# Designing a nanobody against SoxZ

The target was the thiosulfate oxidation carrier complex protein SoxZ from Hydrogenimonas.

Target sequence: MGKKFRAGVKILDKNYKVGDVVKIQTIIIHRMDTGFAKDKSTGKRLPQFYVTNESIYYNDQLICDFELGVSASHNPKIKFPVKITGPGTIKVVFEDNRGNKQEKSIKVTPQ

Starting nanobody, numbered sequentially like the target: QVQLQESGGGLVQAGGSLRLSCAASGSIEDFFLVGWYRQAPGKQRELVAHSVLEVNIDYADSVKGRFTISRDNAKNTVYLQMNSLKPEDTAVYYCNAVTENPRGEFVEYWGQGTQVTVSS

Predicted starting complex, target first:
Amino acid sequence: MGKKFRAGVKILDKNYKVGDVVKIQTIIIHRMDTGFAKDKSTGKRLPQFYVTNESIYYNDQLICDFELGVSASHNPKIKFPVKITGPGTIKVVFEDNRGNKQEKSIKVTPQ
Amino acid sequence: QVQLQESGGGLVQAGGSLRLSCAASGSIEDFFLVGWYRQAPGKQRELVAHSVLEVNIDYADSVKGRFTISRDNAKNTVYLQMNSLKPEDTAVYYCNAVTENPRGEFVEYWGQGTQVTVSS
Repeated sequence: MGKKFRAGVKILDKNYKVGDVVKIQTIIIHRMDTGFAKDKSTGKRLPQFYVTNESIYYNDQLICDFELGVSASHNPKIKFPVKITGPGTIKVVFEDNRGNKQEKSIKVTPQ
Repeated sequence: QVQLQESGGGLVQAGGSLRLSCAASGSIEDFFLVGWYRQAPGKQRELVAHSVLEVNIDYADSVKGRFTISRDNAKNTVYLQMNSLKPEDTAVYYCNAVTENPRGEFVEYWGQGTQVTVSS
């Protein structure tokens, strides 16, 4: 199964410890088609194609779910705080309105 | 305006190695994505490798274990190390980047491409 999205997740803070609140950034390179634009070559409406959710898991527990509307801007980027509770993994699941899912992960390694 | 310029292509025998470079006209620390695509004659452009937020790296299945994407922020340069080259790797290789303009909009840039030819 090949990847569907150009996407990523990163912990922006360095040298963090248990108990710290760090900033997480996600991005996905995605057109976010609303259903109103037209294909220039055919003149037909492009179908809706957009990321509907970015779900955030810390050690397999859902900690946040960002719901995106069809009118969200192209190439969503999200920055949000997370409290570090121990070593592990932060995983982001990107899901679109066509049932495609993609996961990206980053390791949590507190000092 | 960001300009991307590839170098390091050429003719190499199968089993050989090449390192491609992609020099950016500005700082690459703020790039959200850097990557490499390739296009062989008669084929569509395909992903080779990309690096998102510096830490999320993906490779095409056909190059895993042989190619490595990397970057040097001080030199504003992205690299593609290509080892164990095969004739099937023959293509024009394009550098790609996504960054943000001053208005907060993502902008995608492409280089002009560099030819890699792998002879048997």

Every structure and every effect on binding here came from computational prediction, and none was measured.

## The K77 patch and the V9 backbone

We begin with F32Y, in the nanobody's CDR1, where the phenylalanine lay against target I27 and K77. The bottom line was improved predicted binding. Tyrosine kept both contacts, and binder F106 now reached I27 too. Perhaps a ring with a polar tip suited a patch that was part hydrophobic and part charged. This design became the parent sequence, meaning the best so far and the basis for further substitutions.

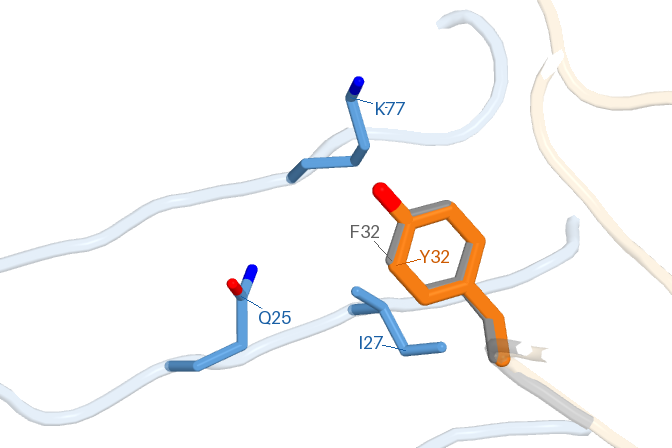
F32Y beside target Q25, I27 and K77, with the old side chain gray, the new one orange and target residues blue. Here and below, any dashes link polar atoms that lie close in one sampled model; only those that persist from model to model count as bonds in the text.

Next came N56Q, in CDR2. The asparagine touched target G8 and hydrogen-bonded to the backbone of V9. The predicted outcome was a loss of affinity. Glutamine kept those interactions, reached K104 and added a hydrogen bond to the S105 backbone, so the contacts did not explain the loss.

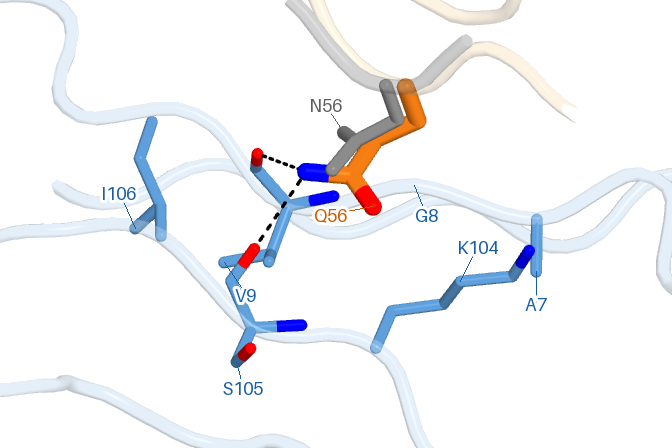
N56Q with target G8, V9, K104 and S105.

E100L replaced a CDR3 glutamate that rested against target K77 and formed a salt bridge with it. Against the parent sequence, it likely lost on binding. Leucine touched P76 instead, and binder F106 shifted from N75 and K77 to P76. Although binder Y32 gained a hydrogen bond to K77, that apparently did not make up for the missing charge pair.

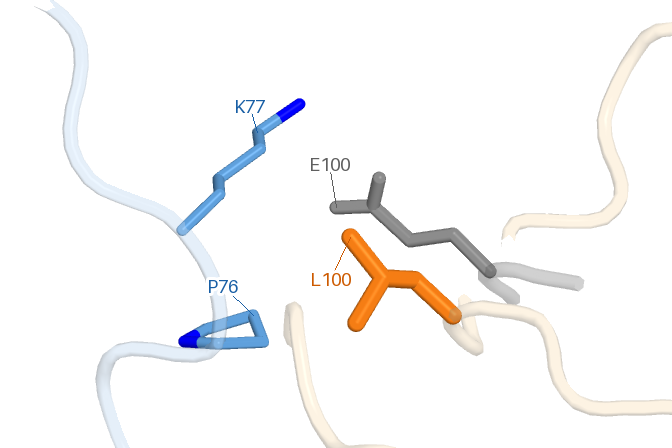
E100L near target P76 and K77.

N56Q+F106L paired the glutamine substitution with a change in CDR3, where F106 contacted target I27, I29, N75 and K77. The predicted effect on binding was positive, and both substitutions entered the parent sequence.

Q56 made the same contacts as before. L106 gave up I29, but its backbone hydrogen-bonded to H74 and N75. The backbone of binder G104 bonded to K77, and binder Y32 reached Q25. Since N56Q alone had fared worse, the leucine probably drove the gain, perhaps by letting CDR3 settle closer, though it was never tried alone.

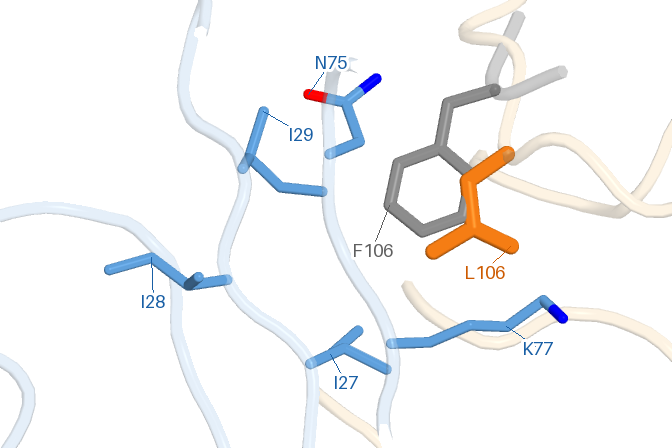
F106L among target I27, I29, N75 and K77.

## The basic side chains R6, K10 and K104

E108T changed a CDR3 glutamate that formed a salt bridge with target R6. With the parent sequence as the baseline, it lowered predicted affinity. Threonine only grazed R6 and N75. Short and uncharged, it presumably could not replace a carboxylate next to the arginine.

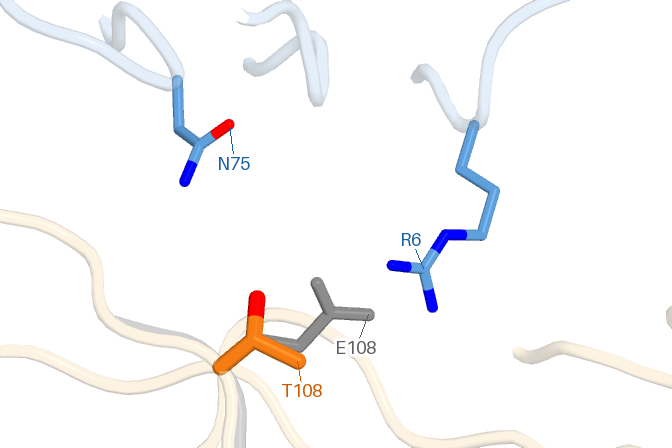
E108T near target R6 and N75.

E54Y+D58E altered two acidic residues in CDR2: E54 paired with target K10, and D58 with K104. Computed against the parent sequence, the pair came out positive for binding, and both were carried forward.

Y54 made no lasting contact, while E58 kept the K104 salt bridge. Binder V52 picked up G8, and Q56 packed against V9. The longer acid may have let CDR2 sit more comfortably, but the credit could not be divided. The K10 salt bridge, at least, seemed dispensable.

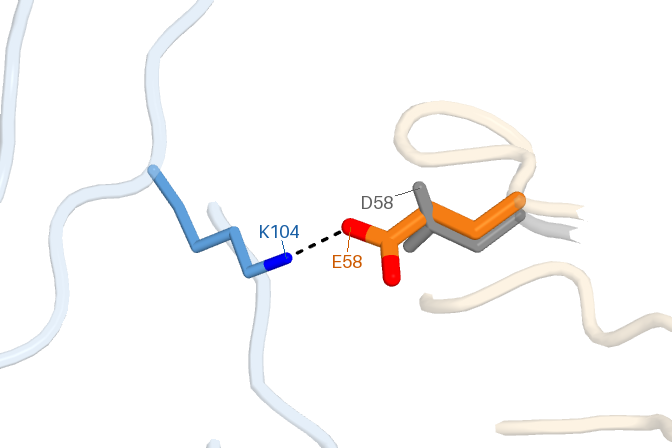
D58E and target K104.

In H50F+V55A, also in CDR2, the original histidine lay against target R6, and the valine against K10 and I106. The bottom line was poorer predicted binding. F50 still met R6, but A55 only brushed V9, K10 and I106. Thinner packing at 55 was a plausible cause, although losing the histidine's polarity could also have mattered.

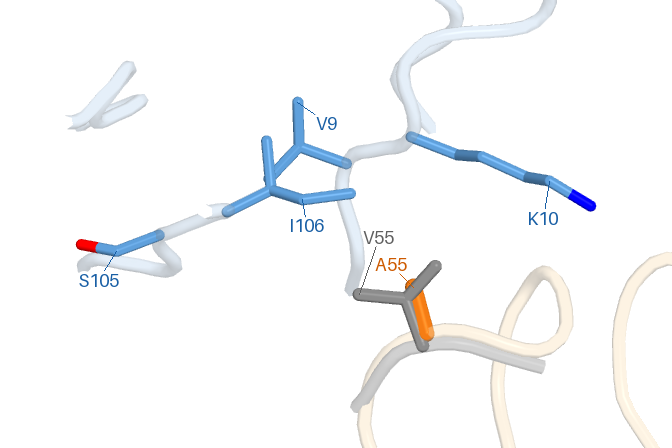
V55A beside target V9, K10 and I106.

## The strand surface from R6 to K10

L53F+V55N changed that same valine along with a CDR2 leucine spanning target G8, V9, K10, Q25 and I27. The prediction was a large loss of affinity. F53 touched everything the leucine had, while N55 found no stable partner and binder Q56 lost its packing on V9. The ring may have fitted poorly, the valine's hydrophobic contact may have been missed, or both.

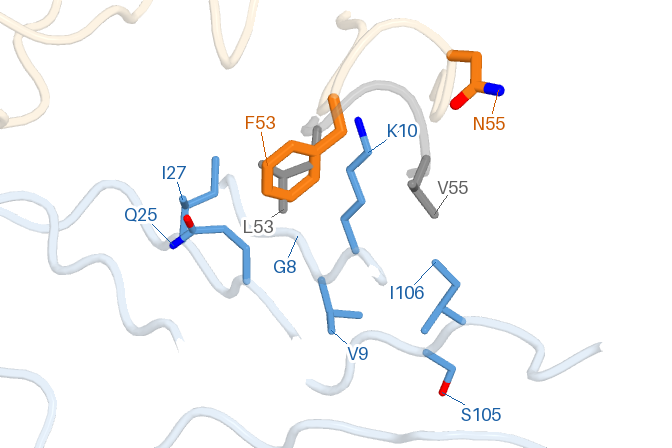
L53F+V55N with target G8, V9, K10, Q25, I27 and I106.

N96F+E108D changed two CDR3 residues that engaged target R6, N96 through a hydrogen bond and E108 through its salt bridge. Against the parent sequence, this design likely lost on binding by a wide margin. F96 hardly reached R6, and D108 held no consistent contact. Binder Y37, in the framework, gained a hydrogen bond to the arginine, but that seemed a poor trade for two polar partners.

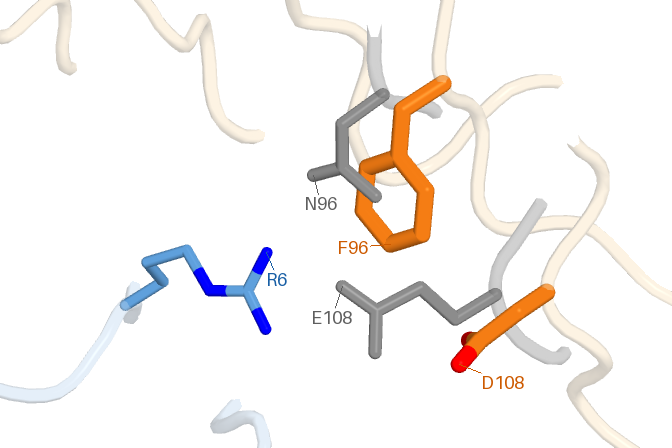
N96F+E108D around target R6.

With V52I+V55N we return to CDR2, where V52 sat on target A7, G8 and I27, and V55 on K10 and I106. The predicted effect on binding was negative. I52 exchanged G8 for R6. This time N55 touched K10 and hydrogen-bonded to the V9 backbone, but it missed I106, and binder Q56 lost its V9 packing and its bond to S105. The new hydrogen bond may have come at a neighbor's expense.

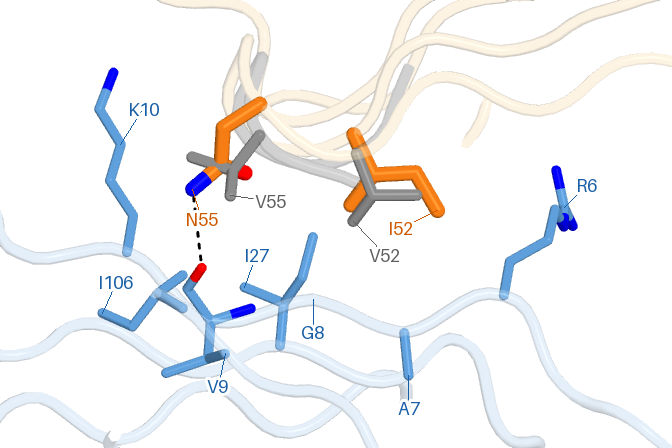
V52I+V55N with target R6, A7, G8, V9, K10, I27 and I106.

V55W+Q56Y put aromatic rings at adjacent CDR2 positions. Besides the valine's contacts, the parent sequence had Q56 lying on target G8, V9 and K104 and bonded to the V9 and S105 backbones. From that baseline, the pair sharply lowered predicted affinity. The nanobody could not be placed reliably, so there were no new contacts to interpret. Crowding and the loss of the glutamine's amide were reasonable suspects.

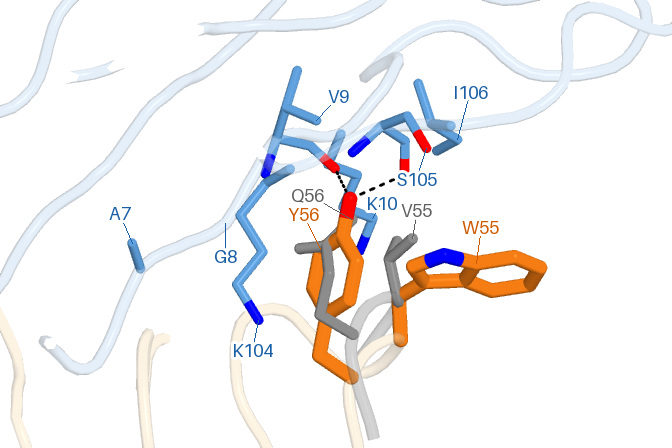
V55W+Q56Y with target G8, V9, K10, K104, S105 and I106.

## From R6 across to I27 and K77

L33I+H50E changed a CDR1 leucine and the CDR2 histidine, both of which leaned on target R6. Computed against the parent sequence, the outcome was about flat for binding, and neither was kept. I33 touched R6, I27 and I29, and E50 formed a salt bridge with R6. Meanwhile, binder V52 lost G8 and V98 lost I29, so the gains and losses may have cancelled.

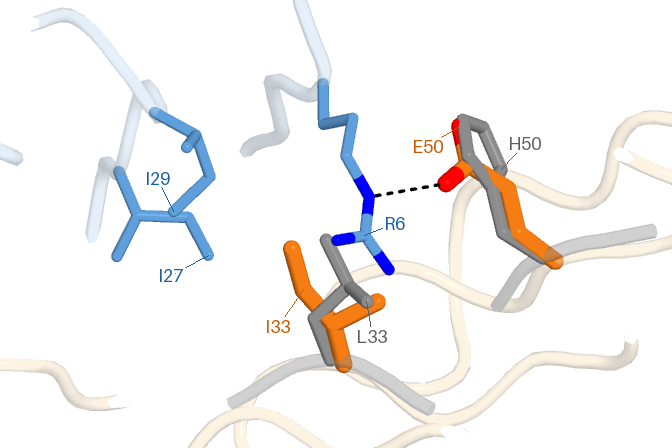
L33I+H50E beside target R6, I27 and I29.

L33G+L53D replaced two leucines, one against target R6 and the other stretching across G8, V9, K10, Q25 and I27. The bottom line was much poorer predicted binding. G33 had no persistent contact, D53 retained only K10, and the binder's V55, Q56 and E100 also lost some packing. Removing so much hydrophobic surface probably loosened the interface, even with an acid now next to a lysine.

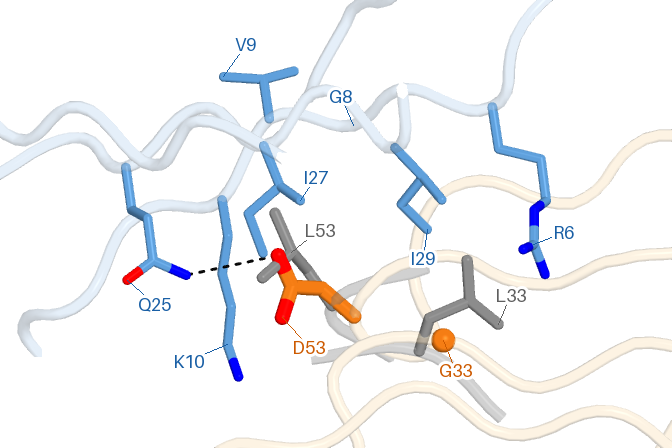
L33G+L53D with target R6, G8, V9, K10, Q25 and I27.

E58D+L106F restored two starting residues. E58 paired with target K104, while L106 touched I27, N75 and K77 and bonded through its backbone to H74 and N75. The predicted outcome was a steep loss of affinity. D58 kept the salt bridge and F106 regained I29, but those backbone bonds vanished, as did the packing of binder Y32 on Q25 and Q56 on V9. This fitted the idea that leucine let CDR3 seat better, without excluding a cost from the shorter acid.

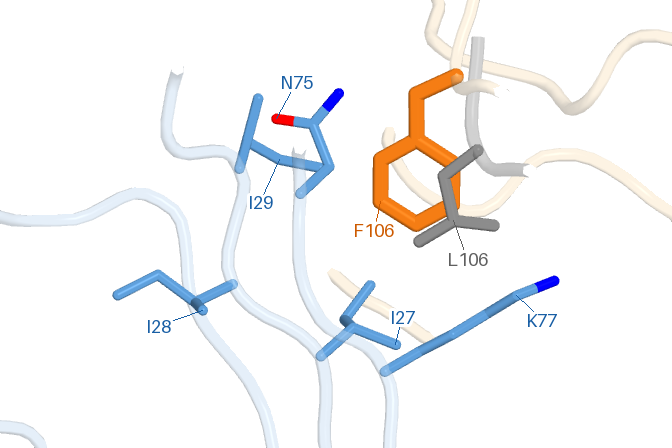
L106F among target I27, I29, N75 and K77.

Y32R+E108D changed the tyrosine lying on target Q25, I27 and K77, and the glutamate paired with R6. Against the parent sequence, it likely lost heavily on binding. R32 made only glancing contact with the tyrosine's partners, and it brought a positive charge near K77. D108 did hold the R6 salt bridge here, which cast suspicion on the arginine, though neither substitution was tried alone.

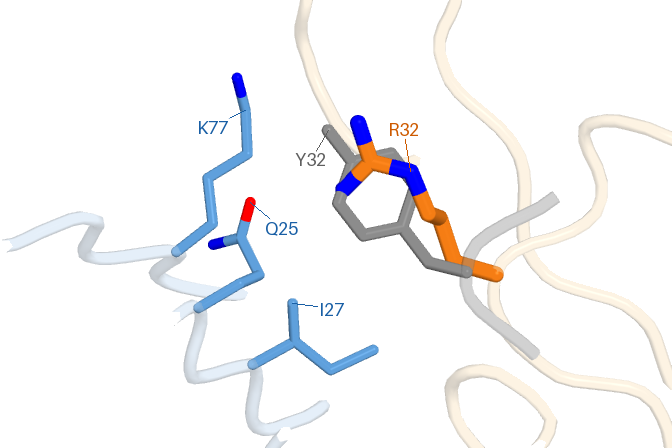
Y32R beside target Q25, I27 and K77.

V52N+L53R changed the neighboring CDR2 residues that together covered target A7 through K10, Q25 and I27. The predicted effect on binding was strongly negative, and no trustworthy binding arrangement emerged. Polar groups were presumably unwelcome on this largely nonpolar patch, and the arginine may also have been repelled by K10.

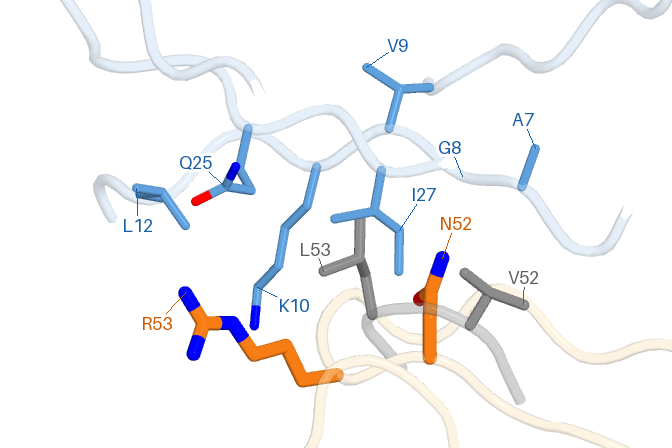
V52N+L53R laid onto the parent sequence's pose, with target A7, G8, V9, K10, Q25 and I27.

L33W+H50Y enlarged the leucine and histidine that rested against target R6. Relative to the parent sequence, it greatly lowered predicted affinity. W33 stayed on R6, while Y50 left it to touch M1 and hydrogen-bond to K104. Two larger rings may have been too much for the space around the arginine, although the contacts alone did not account for so large a drop.

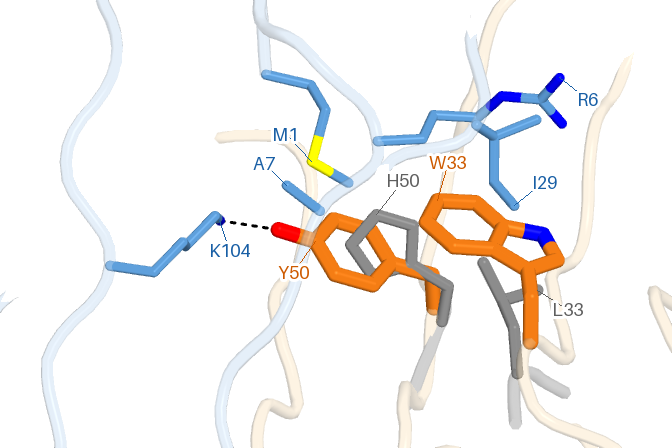
L33W+H50Y with target M1, R6 and K104.

## What SoxZ wants from a binder

The best design overall carried F32Y+E54Y+N56Q+D58E+F106L. It was predicted to bind far better than the starting nanobody, with a confidently modelled interface.

Its sequence was: QVQLQESGGGLVQAGGSLRLSCAASGSIEDFYLVGWYRQAPGKQRELVAHSVLYVQIEYADSVKGRFTISRDNAKNTVYLQMNSLKPEDTAVYYCNAVTENPRGELVEYWGQGTQVTVSS

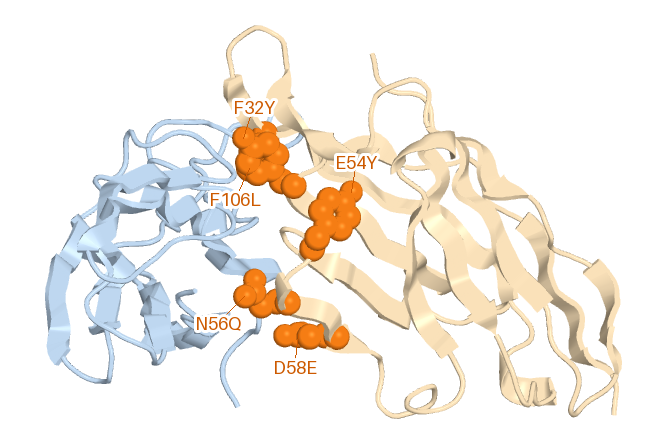
The final complex, with the target pale blue, the binder pale orange and side chains that differ from the start as orange spheres.

The predictions favored modest hydrophobic side chains over the target's strands: binder V52 and L53 across A7 to K10, Q25 and I27, with V55 against K10 and I106. Beside them, Q56 offered an amide to the V9 and S105 backbones, though it was retained only together with L106. Around target K77, the preferred set was tyrosine at binder position 32 and leucine at 106, with the CDR3 backbone close enough to hydrogen-bond.

The predictions also favored glutamates facing the target's positive charges: E100 for K77, E108 for R6 and E58 for K104. Binder N96, L33 and H50 completed the surroundings of R6. Not every charge pair paid off, since the bridge to K10 could be given up, and a design with an extra bridge to R6 only tied.

What the predictions discouraged was removing the acids at 100 or 108, shrinking the nonpolar residues at 33 and 55, putting polar or charged groups at 52 and 53, placing arginine at 32, and adding large rings at 33, 50, 53, 55, 56, 96 or 106. Most of those warnings came from paired substitutions, so they applied more firmly to the combinations than to any single residue.